Tuning a minibinder against a DMP19 domain

The surface this binder covers is mostly helical and rich in glutamate and aspartate, with exposed leucines among the acids and a charged loop alongside. It belongs to a DNA mimic protein DMP19 C-terminal domain-containing protein from Flavobacteriaceae. The 63-residue minibinder meets it mainly through helix 3, with further contacts from helices 1 and 4 and the loops.

Target sequence: MTEIDFALNQTQDTEIIELVGTVLWNKSSELGSFEALSPPEQTFIYIDIFESELLNGGLFDFFYNTSGAYAHQVLEAYQAIGAYDSVNIVAQAIHCFPELPIPKDIFKRRSYMANLDDTIKTQWENLEVSFLDSKEDIVALLITYIKAHKTRFEY

Starting binder: MKPRDVLKNGSLDEVVEYAKSGNFANPERIIYYYFKLFRKLRESFLSPEDIEESKKAIERLKE

This is the structural model for those sequences.
């Protein structure tokens, strides 16, 4: 039985997600990068990163911190699990930047952010509220996604 | 007051009441994110006790 099989055998959705997260974060640390994970494993990790950053400091902090390097991967991750309300929110936030793709370089990205006007900051605050008010069941979408890609999570 | 500030500064009891009274489309989502933020701020994974508290908090939404 793999660690992912063990996690998926729990009866409570929050426990499943926490155990999968623990496995994948440890695996990424052992491998030394997120890019070494399989694409479905990266999908889980980027969503976890985004949600943690959003909850701690909003969209502004997500883009301002090292997490901002993964903005486009976060968008693709929500697309992959079929979380289309979240896709819409993340896409609107990304399109506030003057150029796309958003720079992976933190200095260049922060330089762009230093020139954003207050209407964009207000829009990001409103998008954060919309994210928290969404009816989307991210937990169920993630579990369905992990089950559908289980052989890509095995270790 | 922003929902994020409630989650960040509130006790679990306060967050449960906020989720029940806040007219959210999915109140369970509020509890899920409270514990995700809790994990982030503590810089560690949820313990078995934390997971049990999460499950109890979700059940309290039905009261």
């Amino acid at each position: 039985m793999t660690e992912i099989d063990f996690a998926l055998n729990q009866t409570q959705d929050t426990e499943i997600i926490e155990l999968v997260g623990t496995v994948l974060w440890n695996k990424s640390s052992e491998l030394g990068s997120f890019e070494a994970l399989s694409p479905p494993e990266q999908t889980f990790i980027y969503i976890d990163i985004f949600e943690s950053e959003l909850l701690n400091g909003g969209l502004f902090d997500f883009f301002y911190n090292t997490s901002g390097a993964y903005a486009h991967q976060v968008l693709e991750a929500y697309q992959a699990i079929g979380a289309y309300d979240s896709v819409n929110i993340v896409a609107q936030a990304i399109h506030c930047f003057p150029e796309l793709p958003i720079p992976k370089d933190i200095f260049k990205r922060r330089s762009y952010m230093a020139n954003l006007d207050d209407t964009i900051k207000t829009q990001w605050e409103n998008l954060e509220v919309s994210f928290l008010d969404s009816k989307e069941d991210i937990v169920a979408l993630l579990i369905t996604y992990i089950k559908a890609h289980k052989t890509r999570f095995e270790y | 007051m922003k929902p994020r500030d409630v989650l960040k500064n509130g006790s679990l009891d306060e967050v449960v009441e906020y989720a029940k009274s806040g007219n959210f489309a999915n109140p369970e989502r509020i509890i899920y994110y409270y514990f995700k933020l809790f994990r982030k701020l503590r810089e560690s994974f949820l313990s078995p006790e934390d997971i049990e508290e999460s499950k109890k908090a979700i059940e309290r939404l039905k009261e």

Every structure and binding effect here is computed rather than measured. Each design mutates the current lead, the best binder so far, beginning with the starting sequence.

The first design combines K8Q and N26Y. In helix 1, K8 hydrogen-bonds to target N56, while the binder's loop residue N26 rests against target K135. Binding-wise, the variant is predicted to be about unchanged, so the starting binder stays. Q8 bonds to the backbone of target L55 and N56, and Y26 spreads across target K135, E136 and D137, but the broader contact brings no clear net gain.

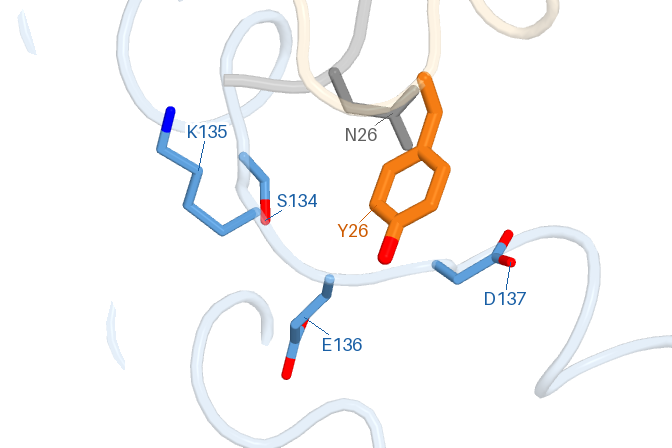
N26Y beside target K135, E136 and D137, with the old side chain gray, the new one orange and target residues blue. Throughout, dashed lines are the polar contacts of just the one model drawn; a bond that most other predictions lack is treated as absent in the text.

Next come K40E in helix 3 and K55R in helix 4. K40 touches target S52 and N56 and forms a salt bridge with E53; K55 touches target Q12. What the pair does to predicted binding is weaken it, and neither mutation is kept. R55 still meets target Q12, but E40 loses the salt bridge and sits near target D48. Repulsion between the acids is the likely cost, despite a new hydrogen bond to target S52.

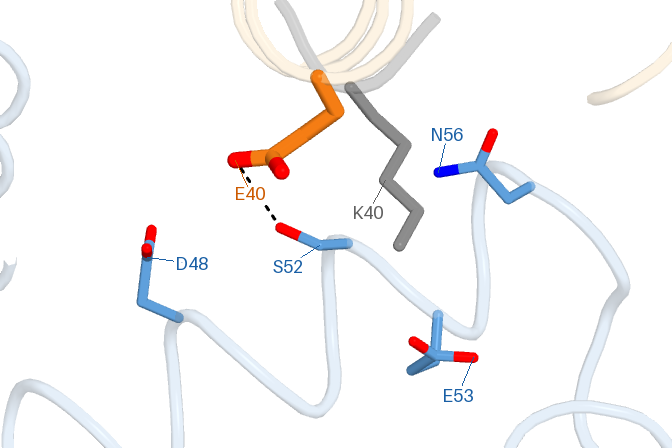
K40E with target D48, S52, E53 and N56.

K40Y alone replaces the same lysine, the partner of target E53, with an aromatic residue. This variant is a keeper, predicted to bind better, and becomes the current lead. Y40 lies against target S52 and N56 and hydrogen-bonds to E53. The ring probably offers a broader packing surface while its hydroxyl preserves a polar link to the acid.

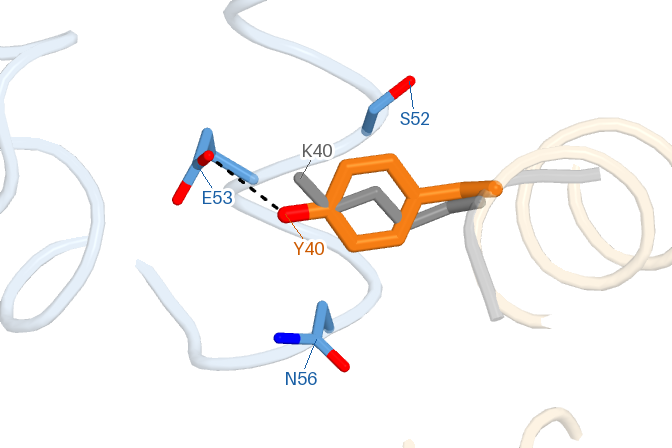
K40Y with target S52, E53 and N56.

K8T and Y40L change two neighbors of target N56: the lysine that bonds to it and the tyrosine that also reaches target S52 and E53. Following these mutations, the binder is expected to bind far more weakly, so the lead stands. The model cannot place the variant reliably. Shorter side chains may miss the old hydrogen bonds, but there are no dependable contacts to check.

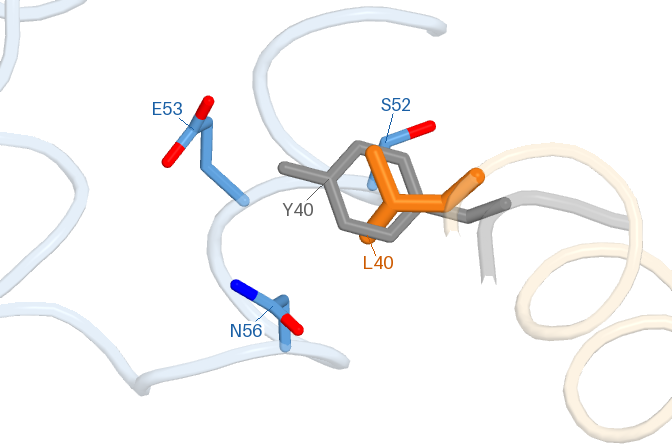
Y40L with target S52, E53 and N56.

K36W alters the middle of helix 3, where K36 forms salt bridges with target D48 and E51 and touches L55. Our model suggests that it severely hinders recognition of the target, and it is dropped. No trustworthy bound arrangement emerges. Losing the positive charge is a plausible cause, and tryptophan's bulk may add to the trouble.

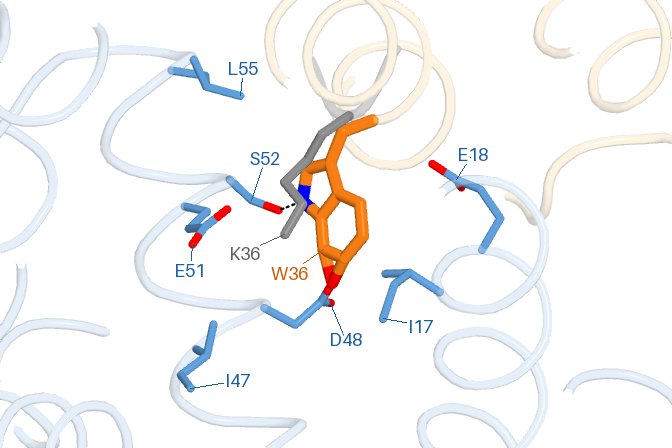
K36W with target D48, E51, S52 and L55.

K36L puts a smaller hydrophobic residue in place of that same partner of target D48 and E51. In predicted binding, this variant is badly impaired, so K36 stays. L36 fits against target E51, S52 and L55, but the salt bridges vanish, as does binder Y33's hydrogen bond to target E51. Together, the two replacements suggest that this site needs charge as well as packing.

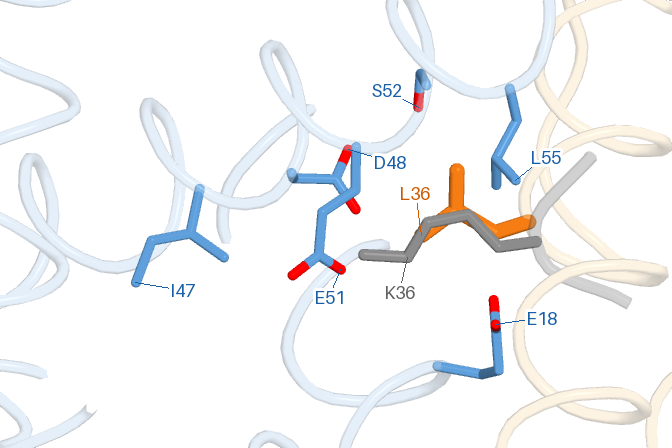
K36L with target D48, E51, S52 and L55.

Another design pairs L7K with Y32F. L7, in helix 1, only grazes target L55, while Y32, in helix 3, sits against target T14, I17 and V139. The computed effect is to weaken binding greatly, and both are discarded. The complex is too uncertain to show whether the added charge, the missing hydroxyl or both are responsible.

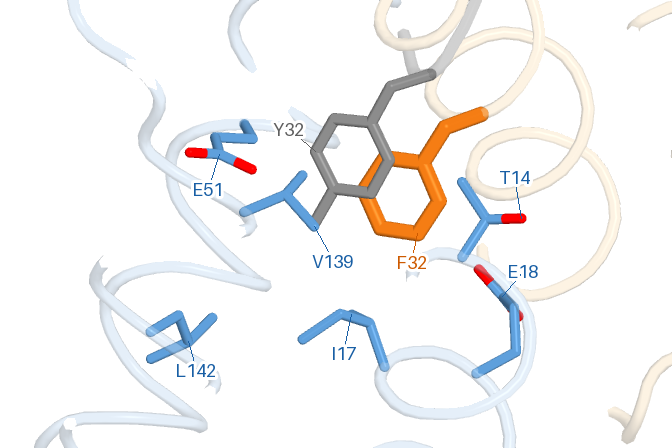
Y32F with target T14, I17, E18 and V139.

N26R changes the loop residue resting on target K135, and S54M changes a helix 4 serine that scarcely reaches target T14. This one is a keeper: it is predicted to bind better, and both mutations join K40Y in the current lead. R26 adds a salt bridge with target D137, M54 settles against target T14, and binder Y32 gains a hydrogen bond to target E18. Charge pairing and fuller packing could each contribute, though neither mutation is tested alone.

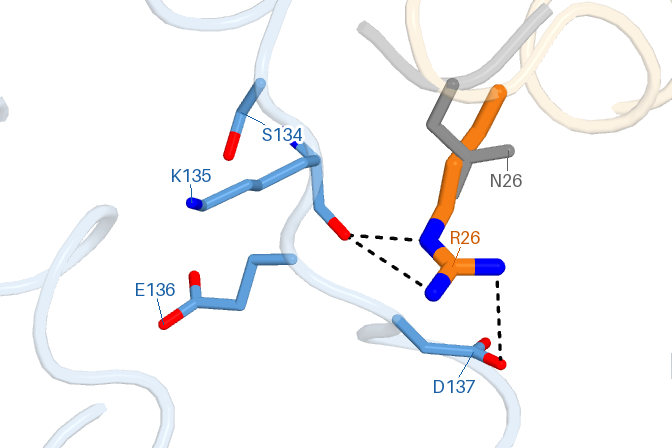
N26R with the target loop from S134 to D137.

K8T now appears with L37W. K8 bonds to target N56, and L37, in helix 3, leans on target L55 and N56. Following this pair, modelled binding is far weaker, and the lead is unchanged. T8 loses the hydrogen bonds, and W37 makes only glancing contact despite its size. Both designs containing K8T fare badly, which casts suspicion on threonine without isolating it.

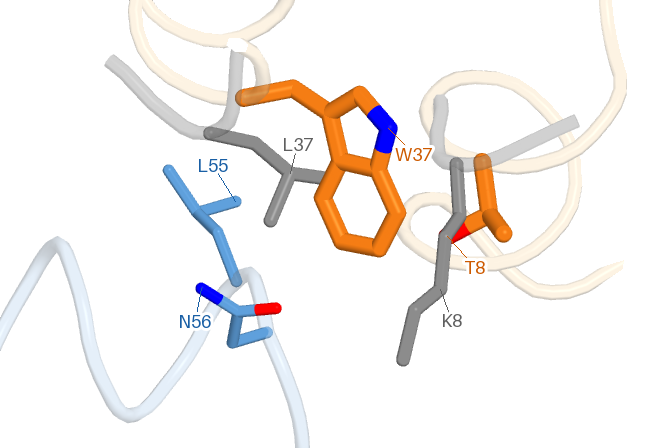
L37W and K8T with target L55 and N56.

F45G removes a binder loop side chain that lies across target T22, W25 and N26. Our model suggests that this strongly hinders recognition, so F45 is retained. Glycine keeps only a faint contact with target T22. The lost aromatic packing probably explains the result, and a more flexible loop may contribute.

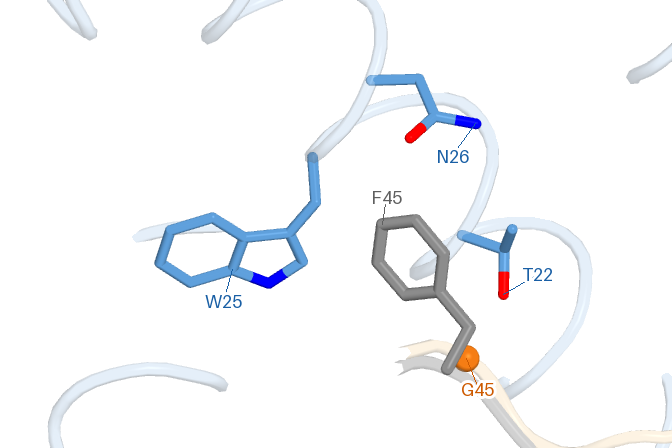
F45G with target T22, W25 and N26.

L7F and N23F place rings at two marginal contacts: L7 brushes target L55, and the binder's loop residue N23 brushes target D133. Binding-wise, the variant is predicted to be heavily impaired and is set aside. F7 actually gains packing against target L55 and L132, while F23 stays peripheral. These contacts do not explain so large a loss.

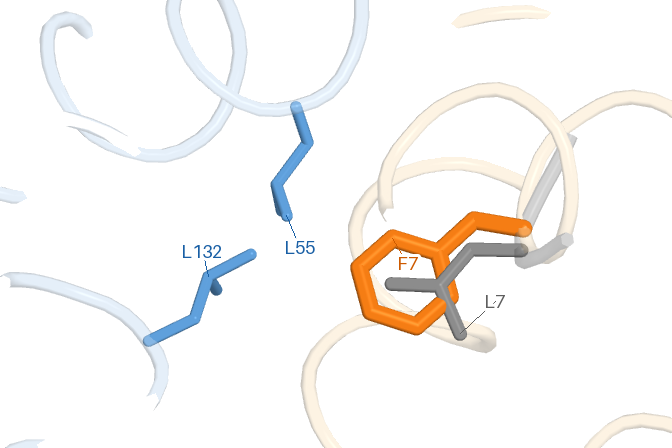
L7F with target L55 and L132.

R26E and R39H replace two arginines. R26 pairs with target D137, and R39, in helix 3, pairs with target E18 and D48. What they do to predicted binding is weaken it sharply, so both arginines stay. E26 puts a negative charge beside target D137, and H39 finds no stable partner. Both changes plausibly spoil the charge match with this acidic surface.

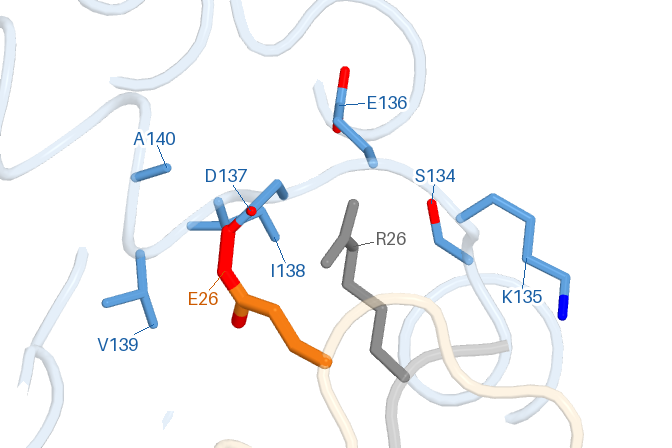
R26E with target K135, D137 and V139.

R4E and E59K reverse two charges. R4, in helix 1, lies along target L55, G57 and G58 and forms a salt bridge with E128; E59, in helix 4, hardly meets target Q12. The variant is one to drop, with far worse predicted binding. E4 gives up the arginine's contacts and faces the like charge of target E128. K59 remains marginal, making position 4 the likelier cause.

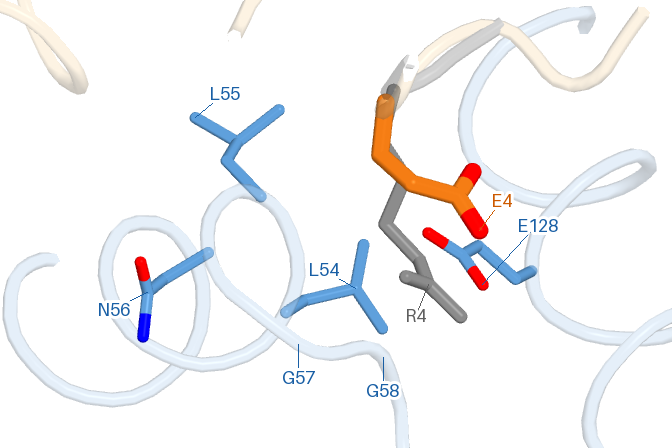
R4E with target L55, G57, G58 and E128.

R39L comes with M54D, changing the arginine that bridges target E18 and D48 and the methionine against target T14. Following these mutations, the binder is expected to bind much more weakly, and neither is carried forward. Its placement on the target is uncertain. Removing a positive charge while adding a negative one would plausibly disfavor such an acidic partner.

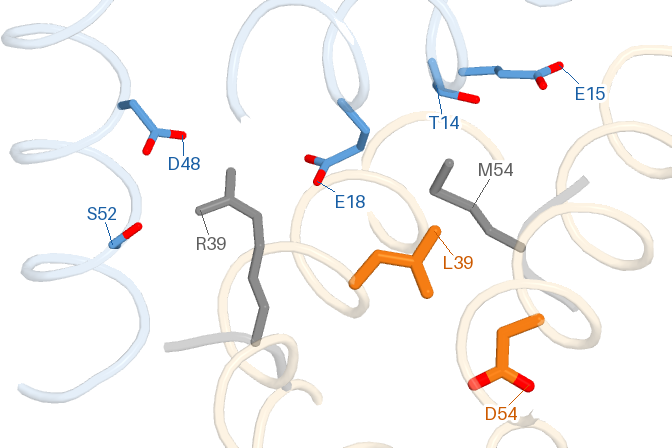
R39L and M54D, laid onto the current lead's pose, with target T14, E15, E18 and D48.

P3D and R4L change adjacent helix 1 residues. P3 rests on target L132, and R4 reaches from target L55 to E128. Our model suggests that the pair greatly hinders recognition, so the lead holds. D3 only skims the target, L4 retains just target L55, and binder K2 loses its salt bridge with target E125. As with R4E, losing the pairing with target E128 may matter, here alongside reduced packing.

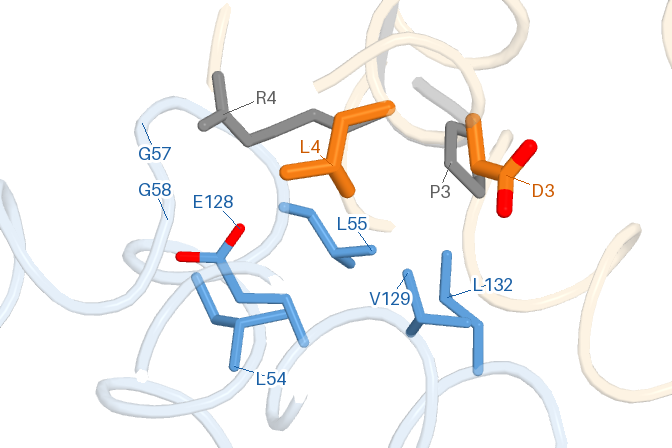
R4L and P3D with target L55, E128, V129 and L132.

I30L and I51F exchange two isoleucines. I30, in helix 3, grazes target L132, while I51, in helix 4, touches target E15. Binding-wise, the variant is predicted to be improved, and it becomes the current lead. L30 remains marginal, but F51 covers target E15, E18 and L19 and makes a backbone hydrogen bond with Q12. The ring's wider reach is the likely benefit, although a contribution from L30 cannot be excluded.

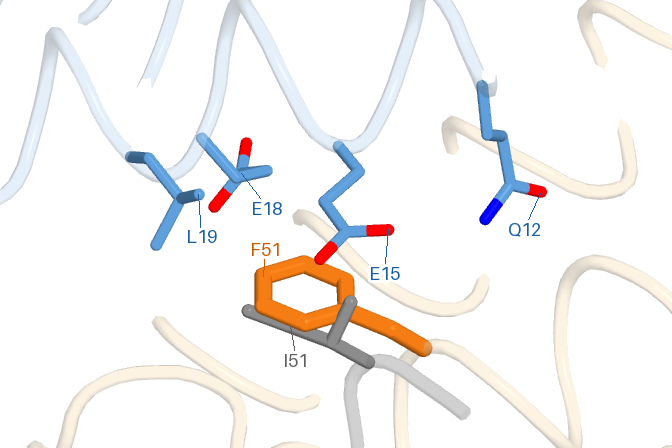
I51F with target Q12, E15, E18 and L19.

That design is the best overall. It carries N26R, I30L, K40Y, I51F and S54M, has a confidently modelled interface, and is predicted to bind far better than the starting binder.

Final binder: MKPRDVLKNGSLDEVVEYAKSGNFARPERLIYYYFKLFRYLRESFLSPEDFEEMKKAIERLKE

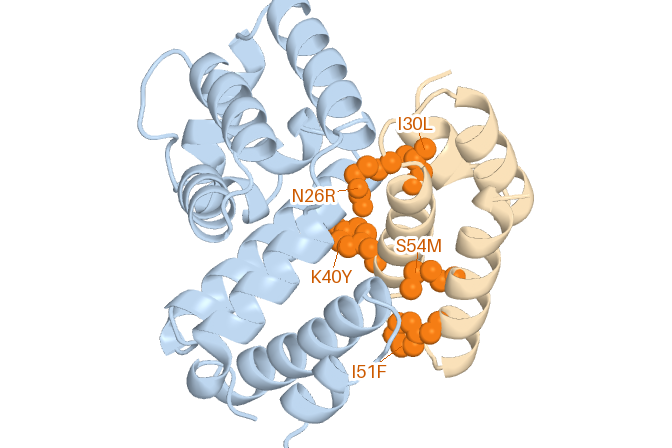
The final complex, with the target pale blue, the binder pale orange and side chains that differ from the start as orange spheres.

For this target, the predictions favor long, positively charged side chains facing its acids: binder R4 at target E128, R26 at D137, K36 at D48 and E51, and R39 at E18 and D48. The evidence is cleanest for K36, which is mutated on its own. Binder position 40 is an exception, where tyrosine, able to both pack and hydrogen-bond, outperforms lysine.

Around those charges, the predictions favor aromatic packing from binder F45 near target W25 and probably from F51 near target L19. The best design also has hydrophobic contacts from binder P3, L37 and M54, tyrosines at 32 and 33, and hydrogen-bond donors at 8 and 29, though none of these is tested in isolation. The changes to avoid, by these predictions, are placing acids beside the target's acids, trading salt bridges for purely hydrophobic side chains, and stripping the ring from position 45. Extra bulk is no general remedy either: the designs with new rings at binder positions 7 and 23, 36 or 37 are all predicted to bind far worse.